# Side-chain replacements in a minibinder against a metallo-beta-lactamase domain

The surface this binder covers is a stretch of beta strands, rich in leucine, isoleucine and aromatic side chains and bordered by glutamates and the end of the chain. It belongs to a metallo-beta-lactamase domain-containing protein from Pseudomonadota. The binder, 63 residues long, lays two helices across it.

Target sequence: MLLEEEGFRVRATPLDHRTPCLGFAIEEGMHINVWKNRLLAMGLQTGPWLKEMKRAVLAGRPDDEPVLAWWKEHGVIHEREVMLGELKAQALQLVQGQKICYVTDVAFHEDNLRRVVELVRGADLLFIESVFLDADVGHAQEKKHLTARQAGTMARAAGARVVIPFHFSPRYAGREAELRAELEAAFGGPVAS

Starting binder: MDDDDDEAERQMLEGLETILAWLARKGNINARLVEKLVRIVNRLYERAGGTPFDYRKIIDRLR

Folding the sequences together gives this model.
């Protein structure tokens, strides 16, 4: 793991190429939206207490944990005890984070396939090189790059939801649609540009 | 070609810039995530003595 921050991390794996290169995954944690109108309907107002309450939800604390909601209104401090589970059910929207992966400068072989699949597993977006057509697989192997078919195979094995191909060889200038079509056929899912 | 932390950071910077450019172009994107990515990019630039990435243009496109 290269970096970890509140609600966010970056993971990396070495990929075999001419020199070691990095594939990486950007992983956003769950975040919480507060529906203010619903909070008001519960007799509560926004205030400094929301930050700690959100932390309790993200830490997986029990639904029956009491939360002290408090706010200041016209110089008066108001307090109300409410259960965490009530807030989760009535006033919070739990939003799943995104996973975005970036894979380039990678030879097609079993070790790299395993590393890419582990890194990329279930990604919402996968940026992956699609340097050559599979008709030129011998050249791709010599240059330690992927064909579009191989990139699609990796993306499918990893369970990526959407693939974004890039790093097309200049030899295919004006023929990029062929690379995308080959990738899509192997991936079996949405390919974005 | 034997690498150290500088090469790893360069590769990560290149990848993050590619992702950010794509997210900005799509225009209907998670601004929260973009803001965090920009912070990482700027941190890497500062360690290398470079000019911070102008994240305001990216965030403005997402609003």
């Amino acid at each position: 793991m290269l970096l970890e921050e509140e609600g966010f991390r970056v993971r990396a794996t070495p990929l075999d190429h001419r020199t070691p290169c990095l594939g990486f995954a950007i992983e956003e944690g769950m975040h919480i939206n507060v529906w203010k109108n619903r909070l008001l309907a519960m007799g509560l107002q926004t205030g400094p207490w929301l930050k700690e309450m959100k932390r309790a939800v993200l830490a997986g604390r029990p639904d029956d944990e009491p939360v002290l909601a408090w706010w200041k209104e016209h110089g008066v401090i108001h307090e109300r005890e409410v259960m965490l589970g009530e807030l989760k059910a009535q006033a919070l929207q739990l939003v799943q984070g995104q996973k975005i992966c970036y894979v380039t400068d990678v030879a097609f072989h079993e070790d790299n396939l395993r590393r890419v699949v582990e890194l990329v597993r279930g990604a919402d977006l996968l940026f992956i090189e699609s340097v050559f057509l599979d008709a030129d697989v011998g050249h791709a192997q010599e240059k330690k790059h992927l064909t579009a078919r191989q990139a699609g195979t990796m993306a499918r094995a990893a369970g990526a939801r959407v693939v974004i191909p890039f790093h097309f060889s200049p030899r295919y200038a004006g023929r990029e649609a062929e690379l995308r079509a080959e990738l899509e056929a192997a991936f079996g899912g949405p390919v974005a540009s | 070609m034997d690498d150290d932390d500088d090469e790893a950071e360069r590769q990560m910077l290149e990848g993050l810039e590619t992702i950010l450019a794509w997210l900005a172009r799509k225009g209907n994107i998670n601004a929260r995530l973009v803001e965090k990515l920009v912070r990482i990019v700027n941190r890497l630039y500062e360690r290398a003595g470079g000019t911070p990435f102008d994240y305001r243009k990216i965030i403005d496109r997402l609003r």

Every structure and binding effect here comes from computation, with nothing measured. Each design makes several replacements in the incumbent, the best binder so far, and is compared with it.

Design 1. The variant E14F, R25Y, R32K gives a large loss in predicted affinity. In the binder's second helix, Arg32 forms a salt bridge with target Glu28 and a hydrogen bond to target His31, while Arg25 in the first helix bonds to the backbone of target Ser193. Neither Lys32 nor Tyr25 holds a lasting contact, and position 14 only grazes target Tyr102 before and after. Binder Leu33 and Leu37 also lose target Phe8. Lysine keeps the charge at 32, but may lack the reach and bonding geometry of arginine.

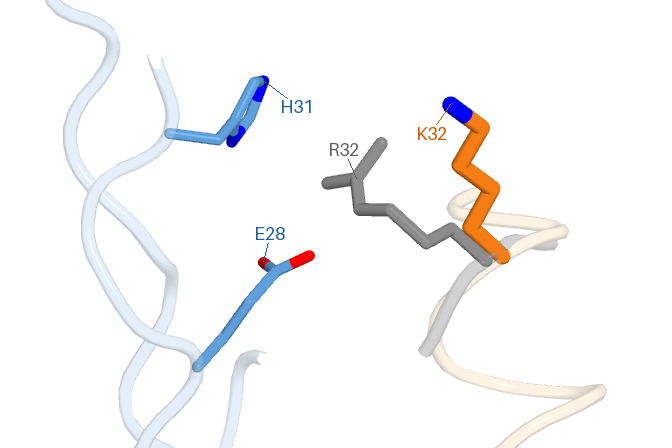
R32K beside target Glu28 and His31, with the old side chain gray, the new one orange and target residues blue. Here and below, any dashes link polar atoms that lie close in one sampled model; the discussion ignores those that don't recur across predictions.

Design 2. L16E with R32K is predicted to be strongly affinity-reducing. Leu16, in the binder's first helix, rests against target Ile26, and the variant cannot be placed reliably on the target. Burying a carboxylate there is probably costly, although the loss of Arg32 may contribute.

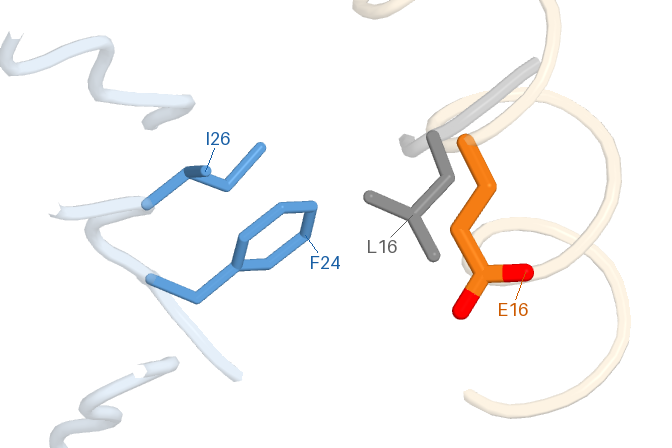
L16E laid onto the incumbent's pose, with target Phe24 and Ile26.

Design 3. With A8G, M12K and I19S, predicted binding suffers badly. Along the incumbent's first helix, Ala8 brushes target Leu22, Met12 meets target Leu2, and Ile19 sits against target Ile100 and Phe127. No dependable binding mode emerges for the variant. Making hydrophobic contacts polar is a likely cause, and glycine may also loosen the helix.

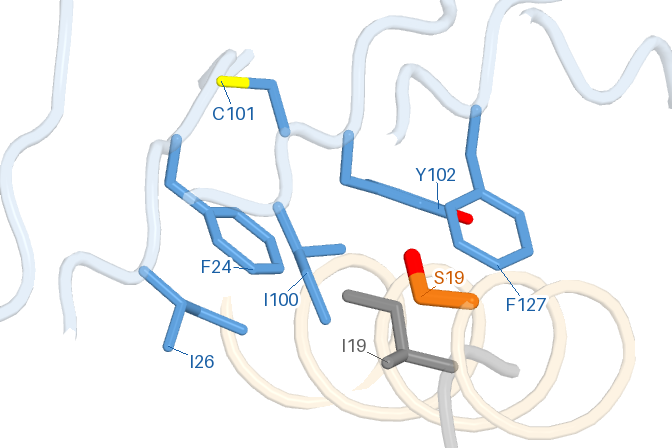
I19S laid onto the incumbent's pose, with target Phe24, Ile26, Ile100, Cys101, Tyr102 and Phe127.

Design 4. D3S, M12K and L37M bring a large drop in predicted affinity. Binder position 3 makes no stable contact either way, Lys12 touches target Leu2 as methionine does, and Met37 keeps leucine's contacts with target Phe8 and Ile26. The contacts do not explain the drop, though a charge at 12 may be unwelcome among nonpolar neighbors.

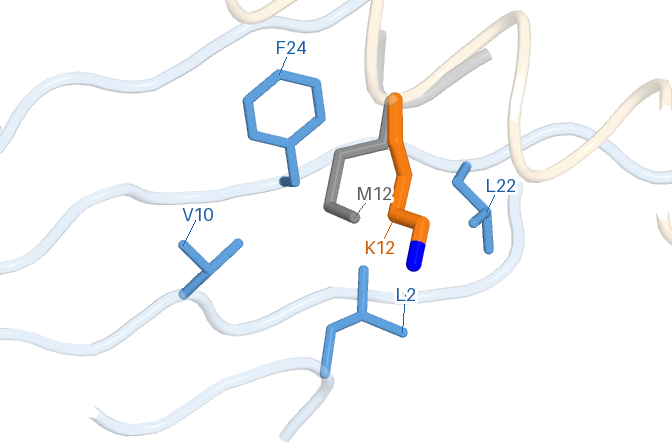
M12K with target Leu2, Val10, Leu22 and Phe24.

Design 5. A8R with L16I is computed to be about affinity-neutral. Binder Arg8 lies against target Leu22, which alanine hardly reaches, while Ile16 has less contact with target Ile26 than leucine does. A small gain may offset a small loss. The starting binder remains the incumbent.

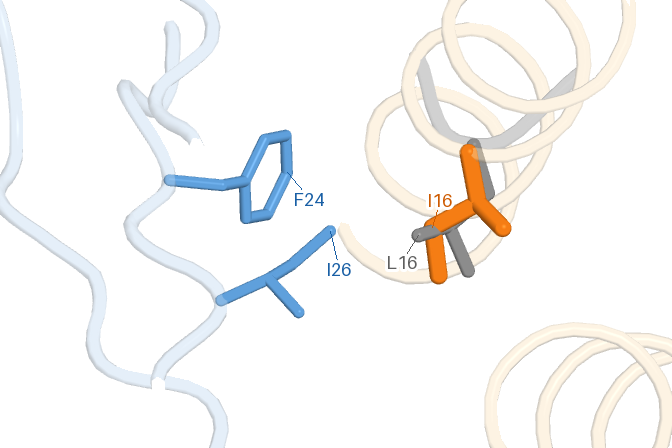
L16I with target Phe24 and Ile26.

Design 6. With Q11R, K36N and I40A, modelled binding suffers. Binder Gln11 touches target Cys21 and hydrogen-bonds to the backbone of target Leu22; Arg11 trades these for a salt bridge with target Asp105. Asn36 retains target Phe8 and adds a bond to target Glu28, while the small Ala40 keeps Phe8 but loses target Leu3. Elsewhere, binder Met12 and Arg39 gain contacts as Trp22, Asn30 and Leu33 lose some. The new polar interactions apparently do not repay what is given up.

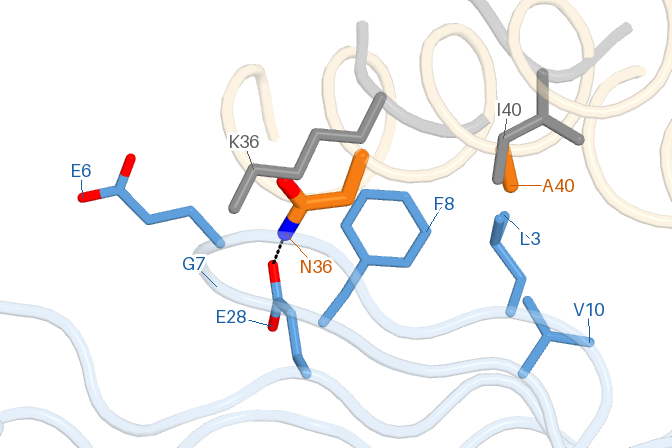
K36N and I40A with target Leu3, Glu6, Gly7, Phe8, Val10 and Glu28.

Design 7. The variant Q11F, K36M shows a loss in predicted affinity. Binder Phe11 lies against target Leu22, Tyr102 and Thr104 but cannot make glutamine's hydrogen bond. Met36 adds target Ile26 and Glu28 to the existing Phe8 contact. Again binder Met12 and Arg39 gain contacts, while Trp22 loses target Leu125, Asn30 its bond to target Glu28, and Leu33 target Phe8. Extra packing in one place may disturb the fit in another.

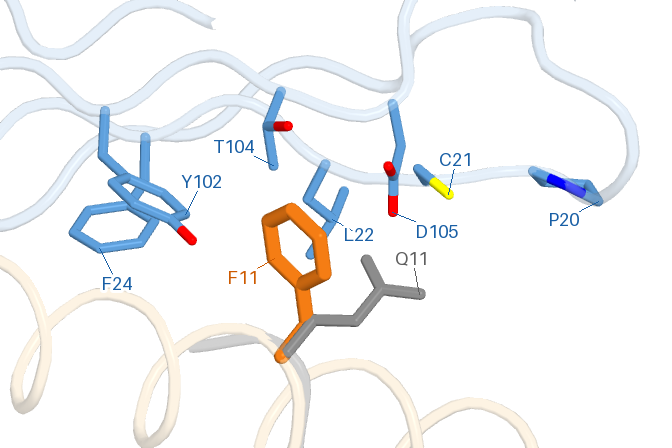
Q11F with target Pro20, Cys21, Leu22, Phe24, Tyr102, Thr104 and Asp105.

Design 8. The prediction for R25H with R32L is sharply affinity-reducing. Binder His25 loses arginine's bond to the backbone of target Ser193. Leu32 merely skims target His31, giving up the hydrogen bond there and the salt bridge with target Glu28. These polar edges seem to suit long hydrogen-bond donors, though the two effects cannot be separated.

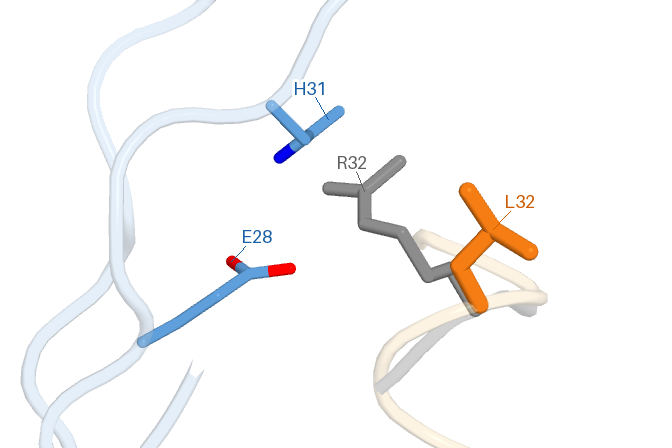
R32L with target Glu28 and His31.

Design 9. Under M12Q, L16R and I40H, expected binding deteriorates greatly. The original side chains cover nonpolar target residues: Leu2 from position 12, Ile26 from 16, and Leu3 and Phe8 from 40. The variant's placement is too uncertain to assign contacts, plausibly because every replacement brings polar atoms to this oily patch.

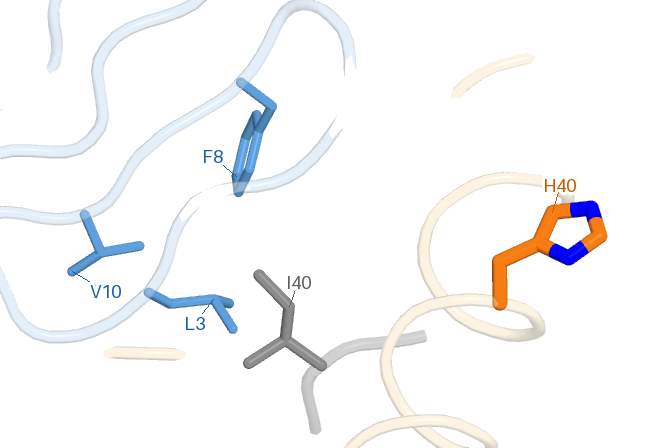
I40H laid onto the incumbent's pose, with target Leu3, Phe8 and Val10.

Design 10. A8K, L16A and I19L produce a steep fall in predicted affinity. These positions face target Leu22, Ile26, and Ile100 with Phe127, respectively, and the variant yields no trustworthy complex. Since binder positions 16 and 19 stay nonpolar, size and shape may matter as well as hydrophobicity, although Lys8 could share the blame.

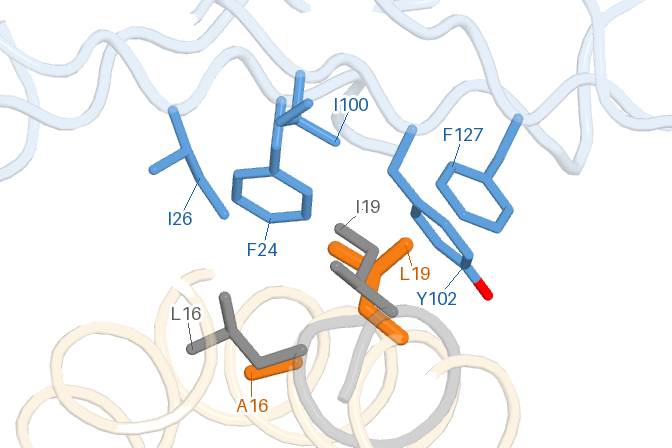
I19L and L16A with target Phe24, Ile26, Ile100, Tyr102 and Phe127.

Design 11. T18H with K36R is predicted to be affinity-enhancing. Where binder Thr18 simply touches target Tyr102, His18 hydrogen-bonds to it and sets its ring against target Tyr102, Phe127 and Phe166. Arg36 keeps lysine's contact with target Phe8 and adds a bond to the backbone of target Glu6. Binder Met12 also gains target Phe24. Both replacements combine packing with a new hydrogen bond, so either may be responsible. Both are carried forward in the new incumbent.

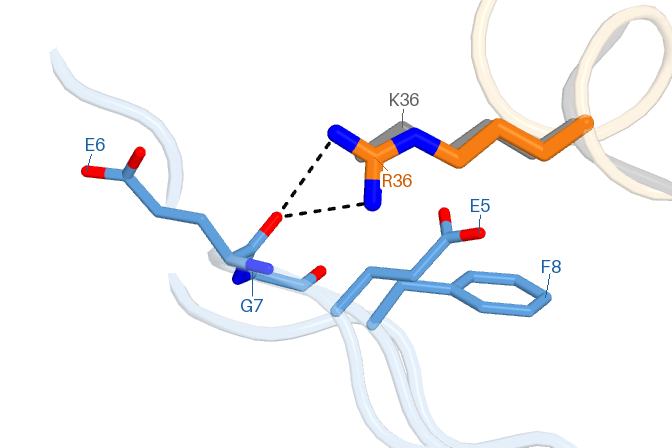
K36R with target Glu5, Glu6, Gly7 and Phe8.

Design 12. With L33I, V34I and R47A, computed binding suffers heavily. Binder Leu33 spans target Phe8, Glu28 and Gln98, whereas Ile33 reaches only Phe8. The binder shifts, and its loop residue Asn30 loses the bond to target Glu28. Isoleucine's branch near the backbone may fit poorly here. Positions 34 and 47 have no lasting target contact before or after, but could affect the binder's own fold.

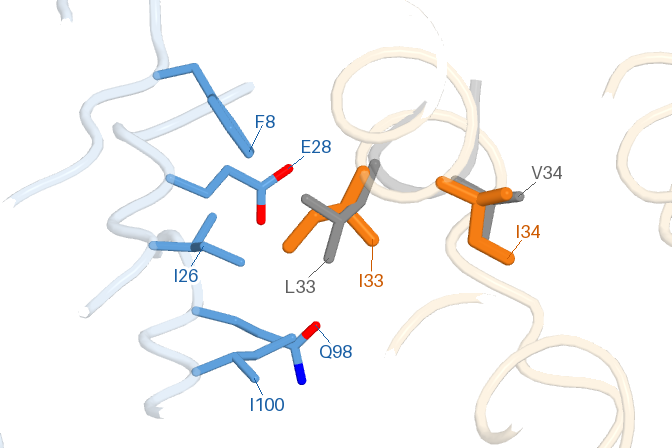
L33I and V34I with target Phe8, Ile26, Glu28, Gln98 and Ile100.

Design 13. The variant H18E, I40F is near parity in predicted affinity. Binder Glu18 preserves the bond to target Tyr102 and the contact with Phe166, but loses Phe127. Phe40 keeps target Leu3 and exchanges Phe8 for Val10. Binder Leu33 gains target Ile100, and Arg36 a salt bridge with target Glu5. The trades may balance, and the incumbent stays.

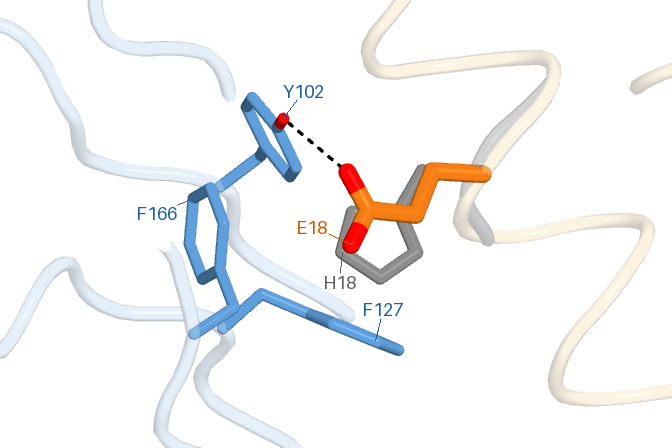
H18E with target Tyr102, Phe127 and Phe166.

Design 14. R25G with L33V is modelled as affinity-reducing. Binder Gly25 has no side chain to bond with target Ser193, and Val33 retains target Glu28 but loses Phe8 and Gln98. Both positions seem to need their reach, and glycine may additionally weaken the first helix.

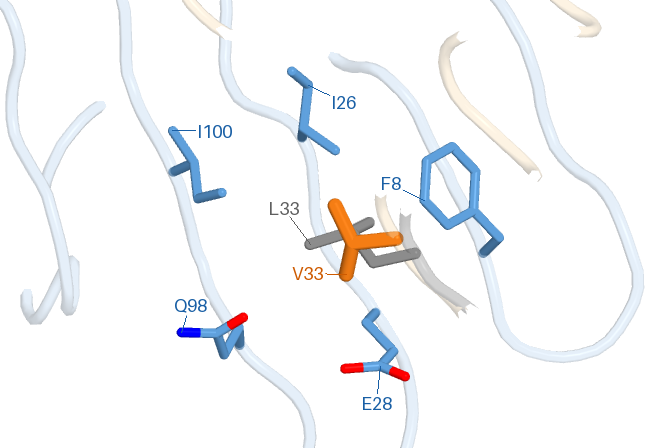
L33V with target Phe8, Ile26, Glu28, Gln98 and Ile100.

Design 15. With R32L and R36K, predicted binding weakens. Binder Leu32 forfeits the salt bridge with target Glu28 and scarcely meets target His31. Lys36 stays on target Phe8 and pairs with Glu28 itself, but lacks arginine's bond to the backbone of target Glu6. Rebuilding the salt bridge from another position appears insufficient.

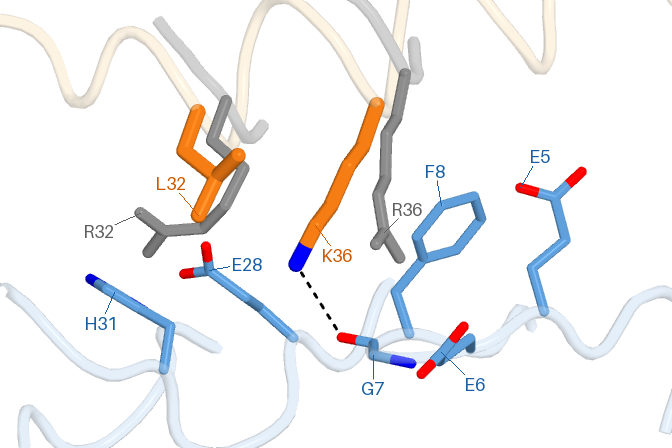
R36K and R32L with target Glu5, Glu6, Gly7, Phe8, Glu28 and His31.

Design 16. I19S and N30S give a large loss in computed affinity. In the incumbent, Ile19 nestles among target Phe24, Ile100, Tyr102 and Phe127, while Asn30 hydrogen-bonds to target Glu28 and Gln98. The variant finds no convincing position. Serine is probably too small and polar for the first site, and may be too short for the second.

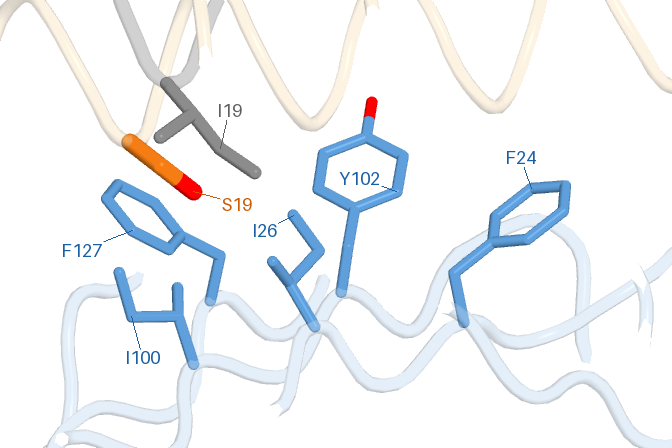
I19S with target Phe24, Ile26, Ile100, Tyr102 and Phe127.

Design 17. Together, M12V, L37I and I40F are predicted to enhance affinity. The incumbent's Met12 rests on target Phe24, whereas Val12 engages target Leu2, Leu22 and Phe24. Ile37 preserves the contacts with target Phe8 and Ile26, and Phe40 again keeps target Leu3 while swapping Phe8 for Val10. Binder Ala8 settles onto target Leu22 and Arg36 pairs with target Glu5, although Gln11 loses its bond to the target backbone. A snugger fit by valine is plausible, but no variant isolates it. All three replacements pass into the new incumbent.

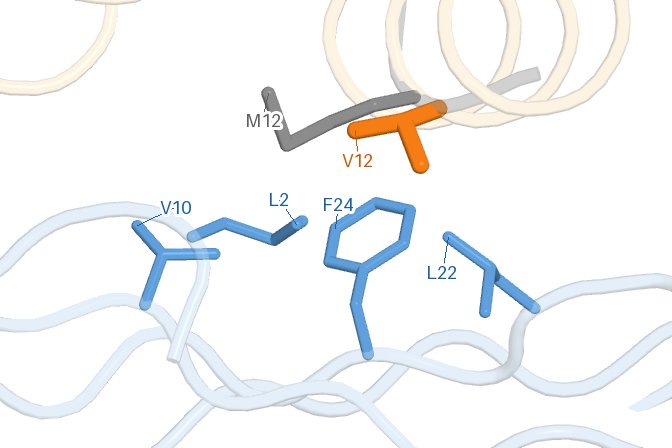
M12V with target Leu2, Val10, Leu22 and Phe24.

Design 18. With V12T, L16Q and H18F, predicted binding suffers severely. Binder Val12 and Leu16 together cover target Leu2, Leu22, Phe24 and Ile26, and their replacements introduce polar groups. Phe18 cannot make histidine's hydrogen bond to target Tyr102. Any of these changes could explain why no reliable complex forms in the model.

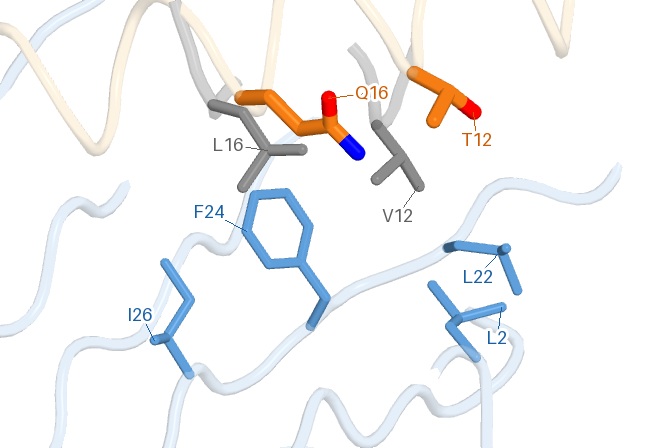
V12T and L16Q laid onto the incumbent's pose, with target Leu2, Leu22, Phe24 and Ile26.

The best binder overall is design 17, which carries M12V, T18H, K36R, L37I and I40F. Its interface is confidently modelled, and it is predicted to bind better than the start.

Final binder: MDDDDDEAERQVLEGLEHILAWLARKGNINARLVERIVRFVNRLYERAGGTPFDYRKIIDRLR

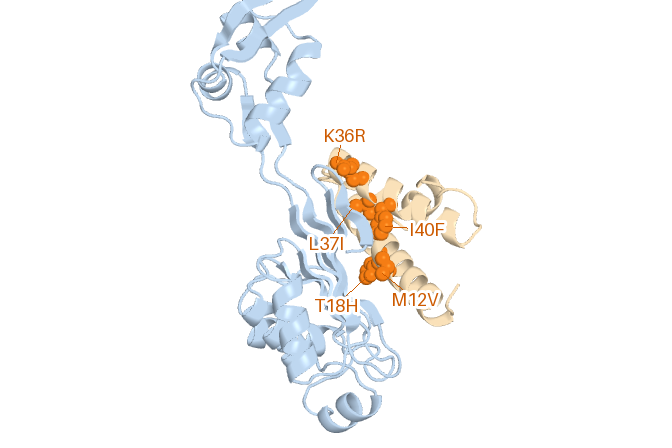
The final complex, with the target pale blue, the binder pale orange and side chains that differ from the start as orange spheres.

For this target, the predictions favor a well-fitted nonpolar center: binder Val12, Leu16, Ile19 and Trp22 on the first helix, and Leu33, Ile37 and Phe40 on the second. Trp22 is never replaced, so its role rests on contacts alone. At binder position 18, they favor a side chain such as histidine that can both pack among the target's aromatic rings and hydrogen-bond to its Tyr102.

Around the edge, they favor binder arginines: at 25 for the backbone of target Ser193, at 32 for target Glu28 and His31, and at 36 for target Glu5 and the Glu6 backbone, with Asn30 bonding to target Glu28 and Gln98. Because replacements always come in groups, each preference is an inference. With that caution, the predictions argue against polar or charged side chains at 12, 16 and 19, beta-branched ones at 33, bulky replacements for Gln11, and shortening the edge arginines.